# Fitting a minibinder to RimM

How can one small protein complement exposed hydrophobic side chains, the open edge of a strand and a polar loop, with charges scattered among them? That is the problem posed by this site on ribosome maturation factor RimM from Legionellales.

The target sequence is: MNNKTNWVIIGRFGRPHGIKGFVTVHSFTDPADNILRYNDWHVFLNKQWQPLKLLTIEVRSKAIIAQIEGYPKRELVSALTNLDIGVQESQLAALAPGEYYWYQLIGMSVINSKGDLFGKVVEIMPTGSNDVLVVEGEKRHLIPYLPGQFVINVDESQQVITVDWDMNF

The starting binder, 80 residues forming two helices joined by a loop, is: QAELEARLARYERARAEAEKSLAKVKARRDRLAGFEGDPSIKDPRGRSYSELSRMISDLEELIGYFDRVIEAIEAELAAQ

A model of the two together, with the target as the first chain:
């Protein structure tokens, strides 16, 4: 398995904080304090992932700050500024709710009420707001998965999704 | 007239949501600057730079679809 070679960028070091080697951590997780759920942090330095030992991490109202072993002073820790923080992909959280339902949609045919065939669902694009059906037929169609608005019906027995969507726009 | 205005409002809301999604996906891709060609580097939601770029392109295409539908409805309203 090659999954051990995949890395997740969970954050980036900011500026030094104070004189005792604290450094700001910019979290890329949502919520921001989820960055604390990851261990075995690495920094991307000299084109390599190099392990870090976290000594302290503090979540404040407007900042996350950390002390890193080997960087006890402001002058030393400034070398980390703007460097990426990564963990191996195996540390990603469990599957998001709803991924099982997305699996059921893959391969379904997509039609509108006029009988136009758009093609088959090949992917669900989770955008952070609404999921989008990626439908491949003669061309690629992107249809928001919004039941009662653009998605009229999902018929699992017939493997058909009926949409309120115009093929020719 | 009222039916067309309701339909227009629906597409305008959908367009606004797509714009929000686009901004979020762009921010996620920007965080992977420096790793553009490396599919082994992911954001915290498990997407690489190239995958996020494809999502951006798709969202721009969807916004384009909404723009065309909105323009058609506005033209129809103006003809009333």
């Amino acid at each position: 398995m090659n999954n051990k070679t995949n890395w997740v960028i969970i954050g980036r070091f900011g500026r030094p904080h104070g004189i005792k080697g604290f450094v700001t951590v910019h979290s890329f997780t949502d919520p921001a304090d989820n960055i604390l759920r990851y261990n075995d942090w690495h920094v991307f330095l000299n084109k390599q992932w190099q392990p870090l030992k976290l000594l302290t991490i503090e979540v404040r109202s407007k900042a996350i700050i950390a002390q890193i072993e080997g960087y006890p002073k402001r002058e030393l820790v400034s070398a980390l500024t703007n460097l990426d923080i990564g963990v191996q992909e195996s540390q990603l959280a469990a599957l998001a709710p709803g991924e099982y339902y997305w699996y059921q949609l893959i391969g379904m045919s997509v039609i509108n009420s006029k009988g136009d065939l758009f093609g088959k669902v090949v992917e669900i694009m989770p955008t952070g707001s609404n999921d989008v059906l990626v439908v491949e037929g003669e061309k690629r169609h992107l249809i928001p998965y919004l039941p009662g608005q653009f998605v009229i019906n999902v018929d699992e027995s017939q493997q058909v999704i009926t949409v309120d969507w115009d093929m020719n726009f | 007239q009222a039916e067309l205005e309701a339909r227009l409002a629906r597409y305008e809301r959908a367009r606004a949501e797509a714009e929000k999604s686009l901004a979020k996906v762009k921010a996620r891709r920007d965080r992977l600057a420096g790793f553009e060609g490396d599919p082994s580097i992911k954001d915290p939601r498990g997407r690489s730079y190239s995958e996020l770029s494809r999502m951006i392109s798709d969202l721009e295409e969807l916004i384009g679809y909404f723009d065309r539908v909105i323009e058609a409805i506005e033209a129809e309203l103006a003809a009333q």

Every structure and binding outcome here is a prediction, with no measurement behind it. Each mutant is made from, and compared with, the best design so far, called the incumbent.

## The binder's connecting loop

Suppose someone swaps in I41L. Is that an upgrade for predicted binding? No, more of a wash. In the binder's loop, Ile41 rests against the target's Ile9 and Trp49. Leucine keeps Trp49 and trades Ile9 for Trp7, apparently an even hydrophobic exchange. The starting design stays.

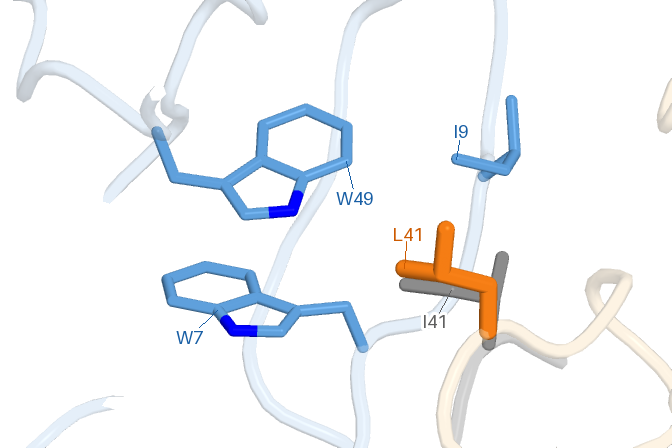
I41L beside target Trp7, Ile9 and Trp49, with the old side chain gray, the new one orange and target residues blue. In every panel, a dashed line is a polar contact in that particular model; the text goes by what most predictions agree on, which may be fewer bonds.

How would you describe the impact of F35E on binding? Negligible, by prediction. The loop's Phe35 lies against target Ile9 and Phe44, whereas glutamate gives up both and sits near the target's similarly charged Asp84. The contacts do not explain why this is tolerated, and the replacement is not kept.

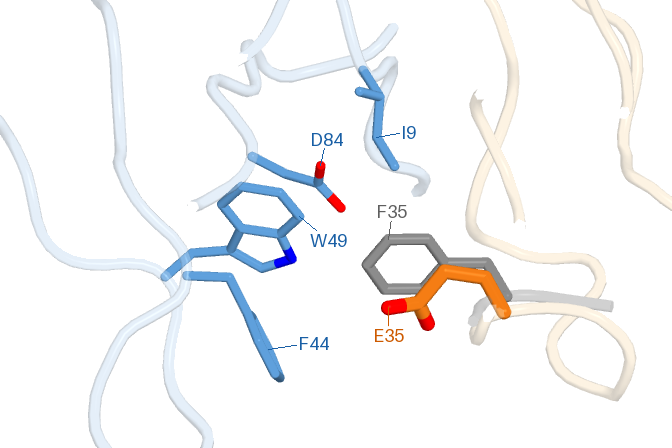
F35E with target Ile9, Phe44, Trp49 and Asp84.

Is the binder worse than the incumbent after S40A? No, it is predicted to bind about the same. Ser40 touches target Asn6 and pairs its backbone with Trp7, while alanine holds no lasting contact. The pose shifts, and the binder's Arg31 and Leu32 lose their contacts too, at no evident cost. Serine stays.

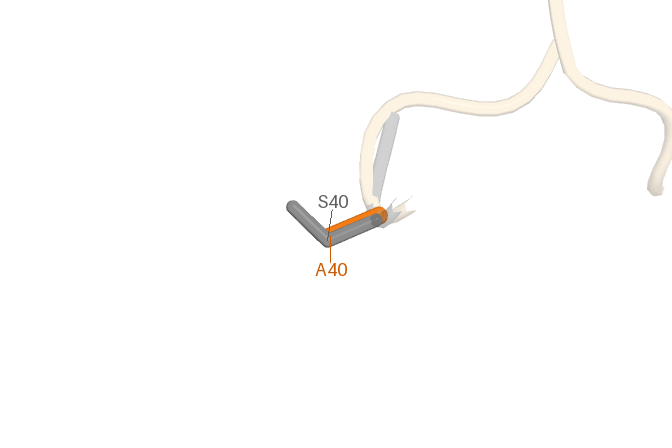
S40A, with the old binder laid onto the new pose and no target residue near enough to draw.

## The helices and the loop between them

Would S21D+R54K be an upgrade for binding? Yes, a predicted upgrade, and the new incumbent. On the first helix, Asp21 keeps serine's hydrogen bonds to target Thr127 and Ser129, adding packing against Ser129 and a bond to its backbone. A carboxylate plausibly suits this loop's hydroxyl and amide donors. On the second helix, Lys54 loses arginine's salt bridge to target Glu123 and remains near the positive Arg140. Neither replacement can claim the gain alone.

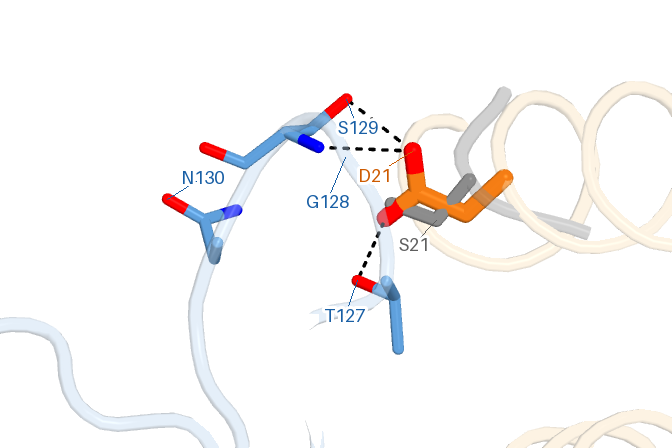
S21D beside target Thr127, Gly128, Ser129 and Asn130.

What impact does D21S+V69L have on binding? A negative one, as modelled. Back as serine, binder position 21 holds target Thr127 but releases Ser129. Leu69 meets target Phe169 as valine does, though the binder's Arg68 loses its hydrogen bond there. New contacts from binder Lys24 and Val25 apparently fail to compensate.

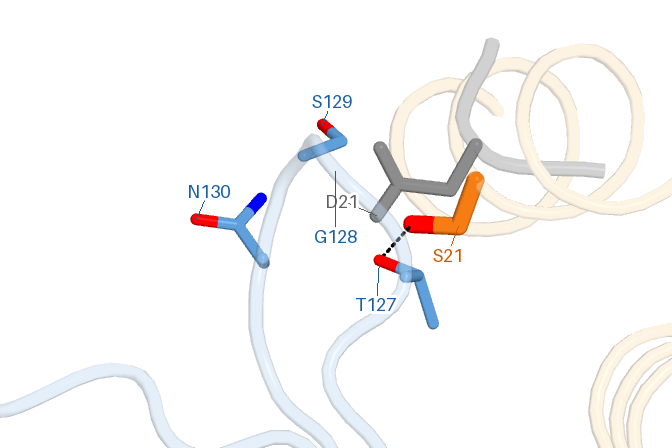
D21S against the target loop from Thr127 to Asn130.

Does P44Y+D58E make a worse binder than the incumbent? Yes, it is expected to bind worse. The loop's Tyr44 retains proline's contacts with target Phe28 and Thr29. On the second helix, Glu58, like aspartate, touches target Met125 and Leu142 and pairs with Arg140. With the partners unchanged, the cause is unclear.

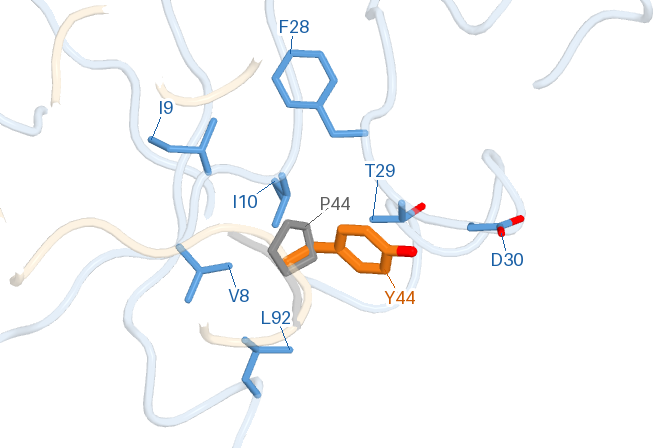
P44Y among target residues including Val8, Phe28 and Thr29.

Suppose S40A+K42A goes in. Is that an upgrade? No, a downgrade in predicted binding. The binder's Ser40 and Lys42 form backbone hydrogen bonds along the target strand bearing Trp7 and Ile9, and neither alanine stays in contact. S40A alone makes little difference in the starting design, so suspicion falls on K42A or the combination, perhaps through an altered loop shape.

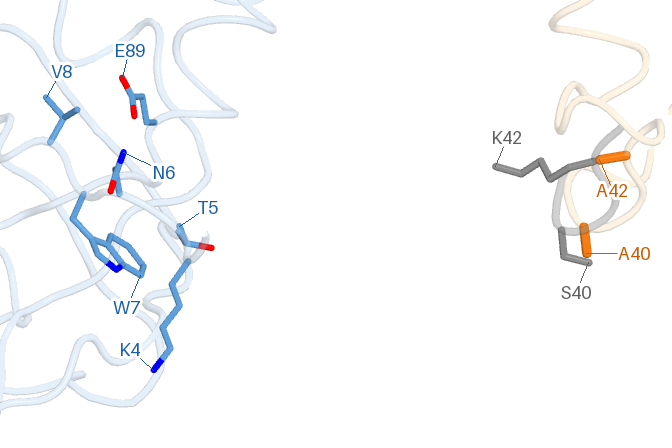
S40A+K42A near target Thr5, Asn6, Trp7 and Val8.

How would you rate the effect of L32K+D58S on binding? Negligible, the prediction says. Lys32, on the first helix, loses leucine's contact with target Ile9, and the binder's Arg31 and Phe35 also shed contacts. Ser58 keeps target Met125, leaves Leu142 and holds Arg140 by a hydrogen bond instead of a salt bridge. That bridge may therefore be dispensable. The incumbent stands.

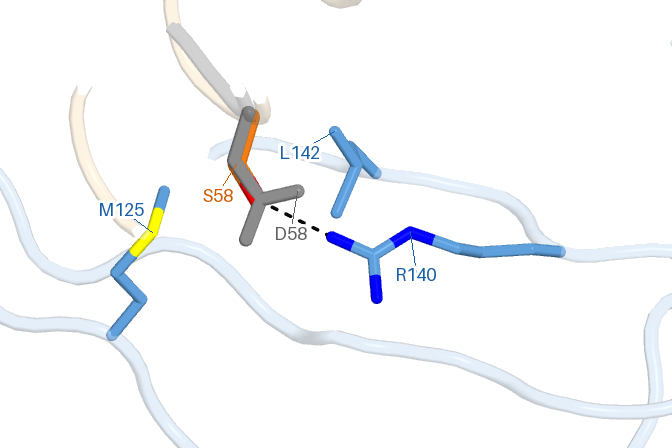
D58S with target Met125, Arg140 and Leu142, the old binder laid onto the new pose.

Is binding worse after A14I+S40R? No, it is computed to be about the same. On the first helix, Ile14 meets target Phe150, just as alanine does. Arg40 loses serine's hold on target Asn6 and Trp7, and the pose shifts, detaching binder Arg31 and Leu32 as with S40A. Neither replacement is carried forward.

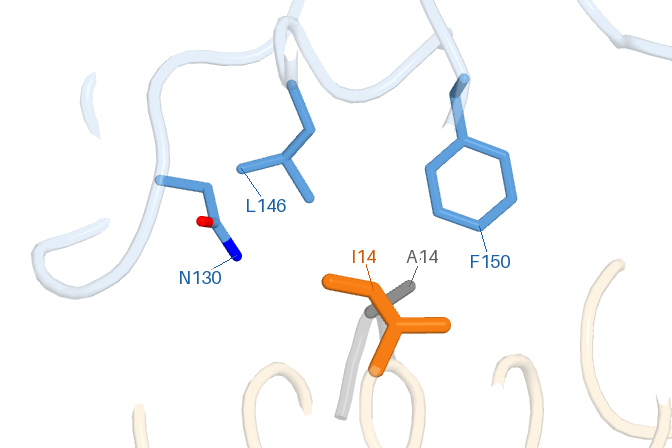
A14I with target Asn130, Leu146 and Phe150.

## Around the target's Met125 and Thr127

Would swapping in D58Y upgrade binding? Yes, it is a predicted upgrade and becomes the incumbent. Tyrosine gives up aspartate's salt bridge to target Arg140 and lies against that residue instead, keeping Met125 and Leu142 and reaching Val134. The binder's Lys54 also no longer sits close to Arg140's like charge. This largely hydrophobic patch seems to reward a broad ring more than a charge pair.

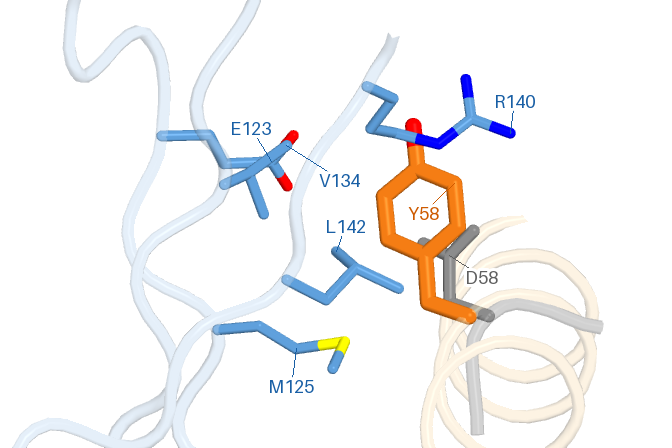
D58Y with target Glu123, Met125, Val134, Arg140 and Leu142.

How would you describe the impact of D21Y on binding? Strongly negative, by prediction. Tyrosine still touches target Thr127 and bonds to Ser129, but loses aspartate's hydrogen bonds to Thr127 and the Ser129 backbone. The binder's Glu17 loses its bond to Ser129 too. A bulky ring probably cannot reproduce this compact polar network.

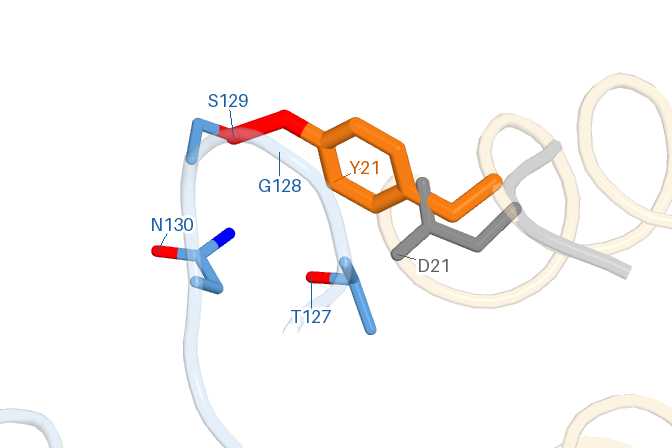
D21Y beside target Thr127, Gly128, Ser129 and Asn130.

Does R45A+E61Y leave a worse binder than the incumbent? Yes, it is modelled as far worse. The loop's Arg45 only grazes target Leu92 and Gly128, and alanine has no stable partner. On the second helix, Tyr61 keeps target Leu142 but forfeits glutamate's salt bridge to Arg140. The pose shifts, breaking the bond from binder Asp21 to target Thr127. The lost bridge may matter, but either replacement could be responsible.

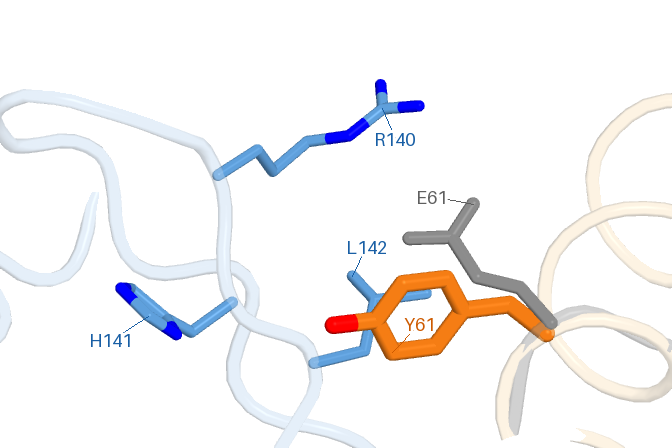
E61Y with target Arg140, His141 and Leu142, the old binder laid onto the new pose.

## The target's exposed aromatic residues

Suppose someone introduces R31K+Y65E. Is that an upgrade? No, a large downgrade in predicted binding. In the incumbent, Arg31 engages target Arg12 and Phe28, while Tyr65 lies against target Trp165 and Phe169 and bonds to the Asp166 backbone. The mutant cannot be placed reliably, so its contacts are unknown. Putting a charge against those rings is one plausible cause.

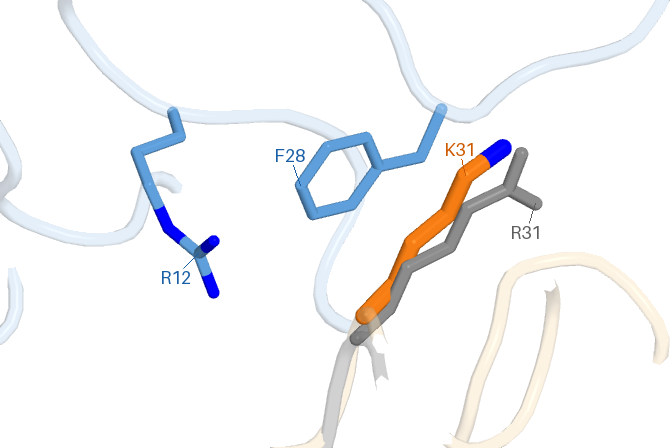
R31K with target Arg12 and Phe28.

What is the effect of R68M+A72L on binding? Negative, as computed. Both positions, late in the second helix, touch target Phe169 before and after, but methionine cannot make arginine's hydrogen bond to its backbone. That loss may explain the decline, though leucine's bulk could contribute.

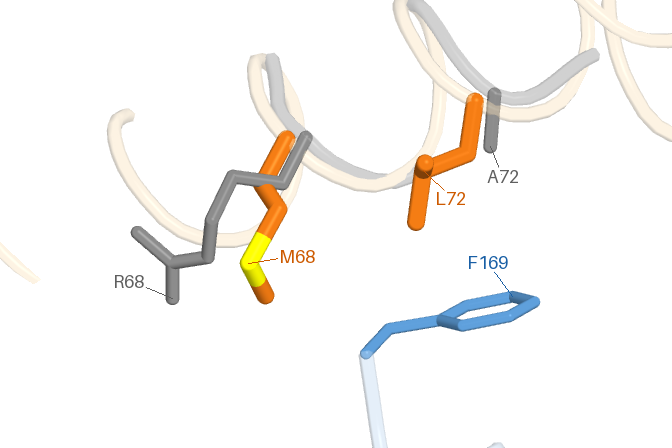
R68M+A72L beside target Phe169.

Is the binder worse after D21F+P44H? Yes, it is expected to bind far worse. Phe21 touches target Thr127 but makes none of aspartate's hydrogen bonds. His44 keeps proline's contacts with target Phe28 and Thr29 and adds a bond to the Phe28 backbone. The resemblance to D21Y implicates position 21 without clearing histidine.

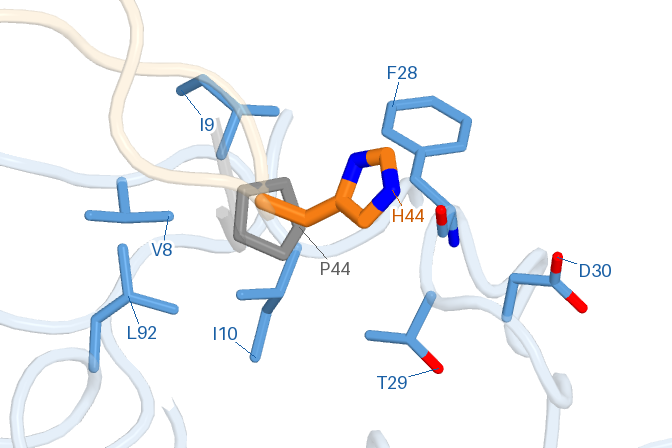
P44H among target residues including Val8, Phe28 and Thr29.

Would R10M+A14P be an upgrade for binding? Yes, a predicted upgrade, and both replacements are kept. Early in the first helix, Met10 gives up arginine's salt bridge to target Asp164, keeps Phe150, and adds packing and a backbone hydrogen bond with Gln149. Pro14, like alanine, touches Phe150. Elsewhere, binder Glu17 moves its hydrogen bond from target Ser129 to Asn130, and binder Phe66 reaches target Pro144. Proline often bends helices and might adjust the fit here, but its contribution cannot be separated from methionine's.

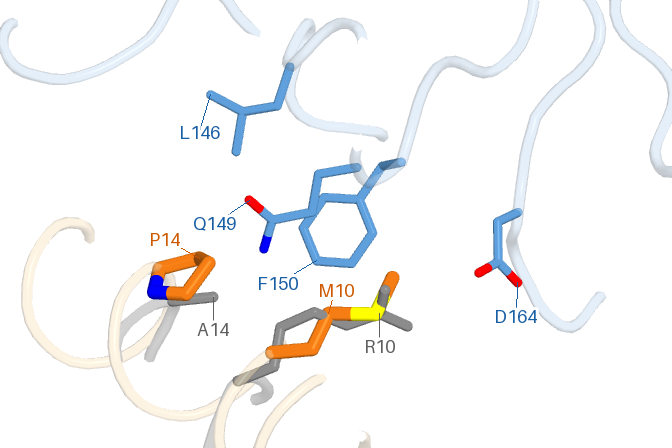
R10M+A14P with target Leu146, Gln149, Phe150 and Asp164.

## The interface as a whole

The best design carries R10M+A14P+S21D+R54K+D58Y. It is predicted to bind far better than the start, with a confidently modelled interface.

Its sequence is: QAELEARLAMYERPRAEAEKDLAKVKARRDRLAGFEGDPSIKDPRGRSYSELSKMISYLEELIGYFDRVIEAIEAELAAQ

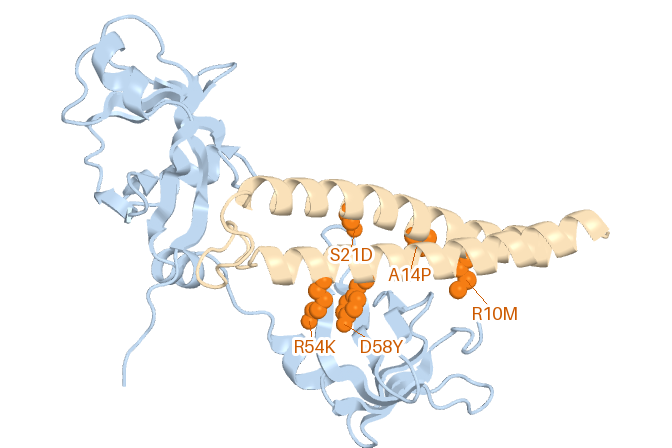
The final complex, with the target pale blue, the binder pale orange and side chains that differ from the start as orange spheres.

What does RimM want from a binder? The predictions favor a compact hydrogen-bond acceptor, aspartate, at binder position 21, facing target Thr127 and Ser129, and tyrosine at 58, covering the target's Met125 patch. They favor binder Met10 and Pro14 as a pair beside target Phe150.

Less certainly, because the evidence comes from paired replacements, they favor keeping the binder's Glu61 opposite target Arg140, its Tyr65 and Arg68 against target Phe169, and its loop residues Lys42 and Pro44. Binder positions 32, 35, 40 and 41 appear more forgiving. The changes to avoid are aromatic rings at 21 and, probably, a negative charge at 65 or anything that pulls both 40 and 42 off the target's strand.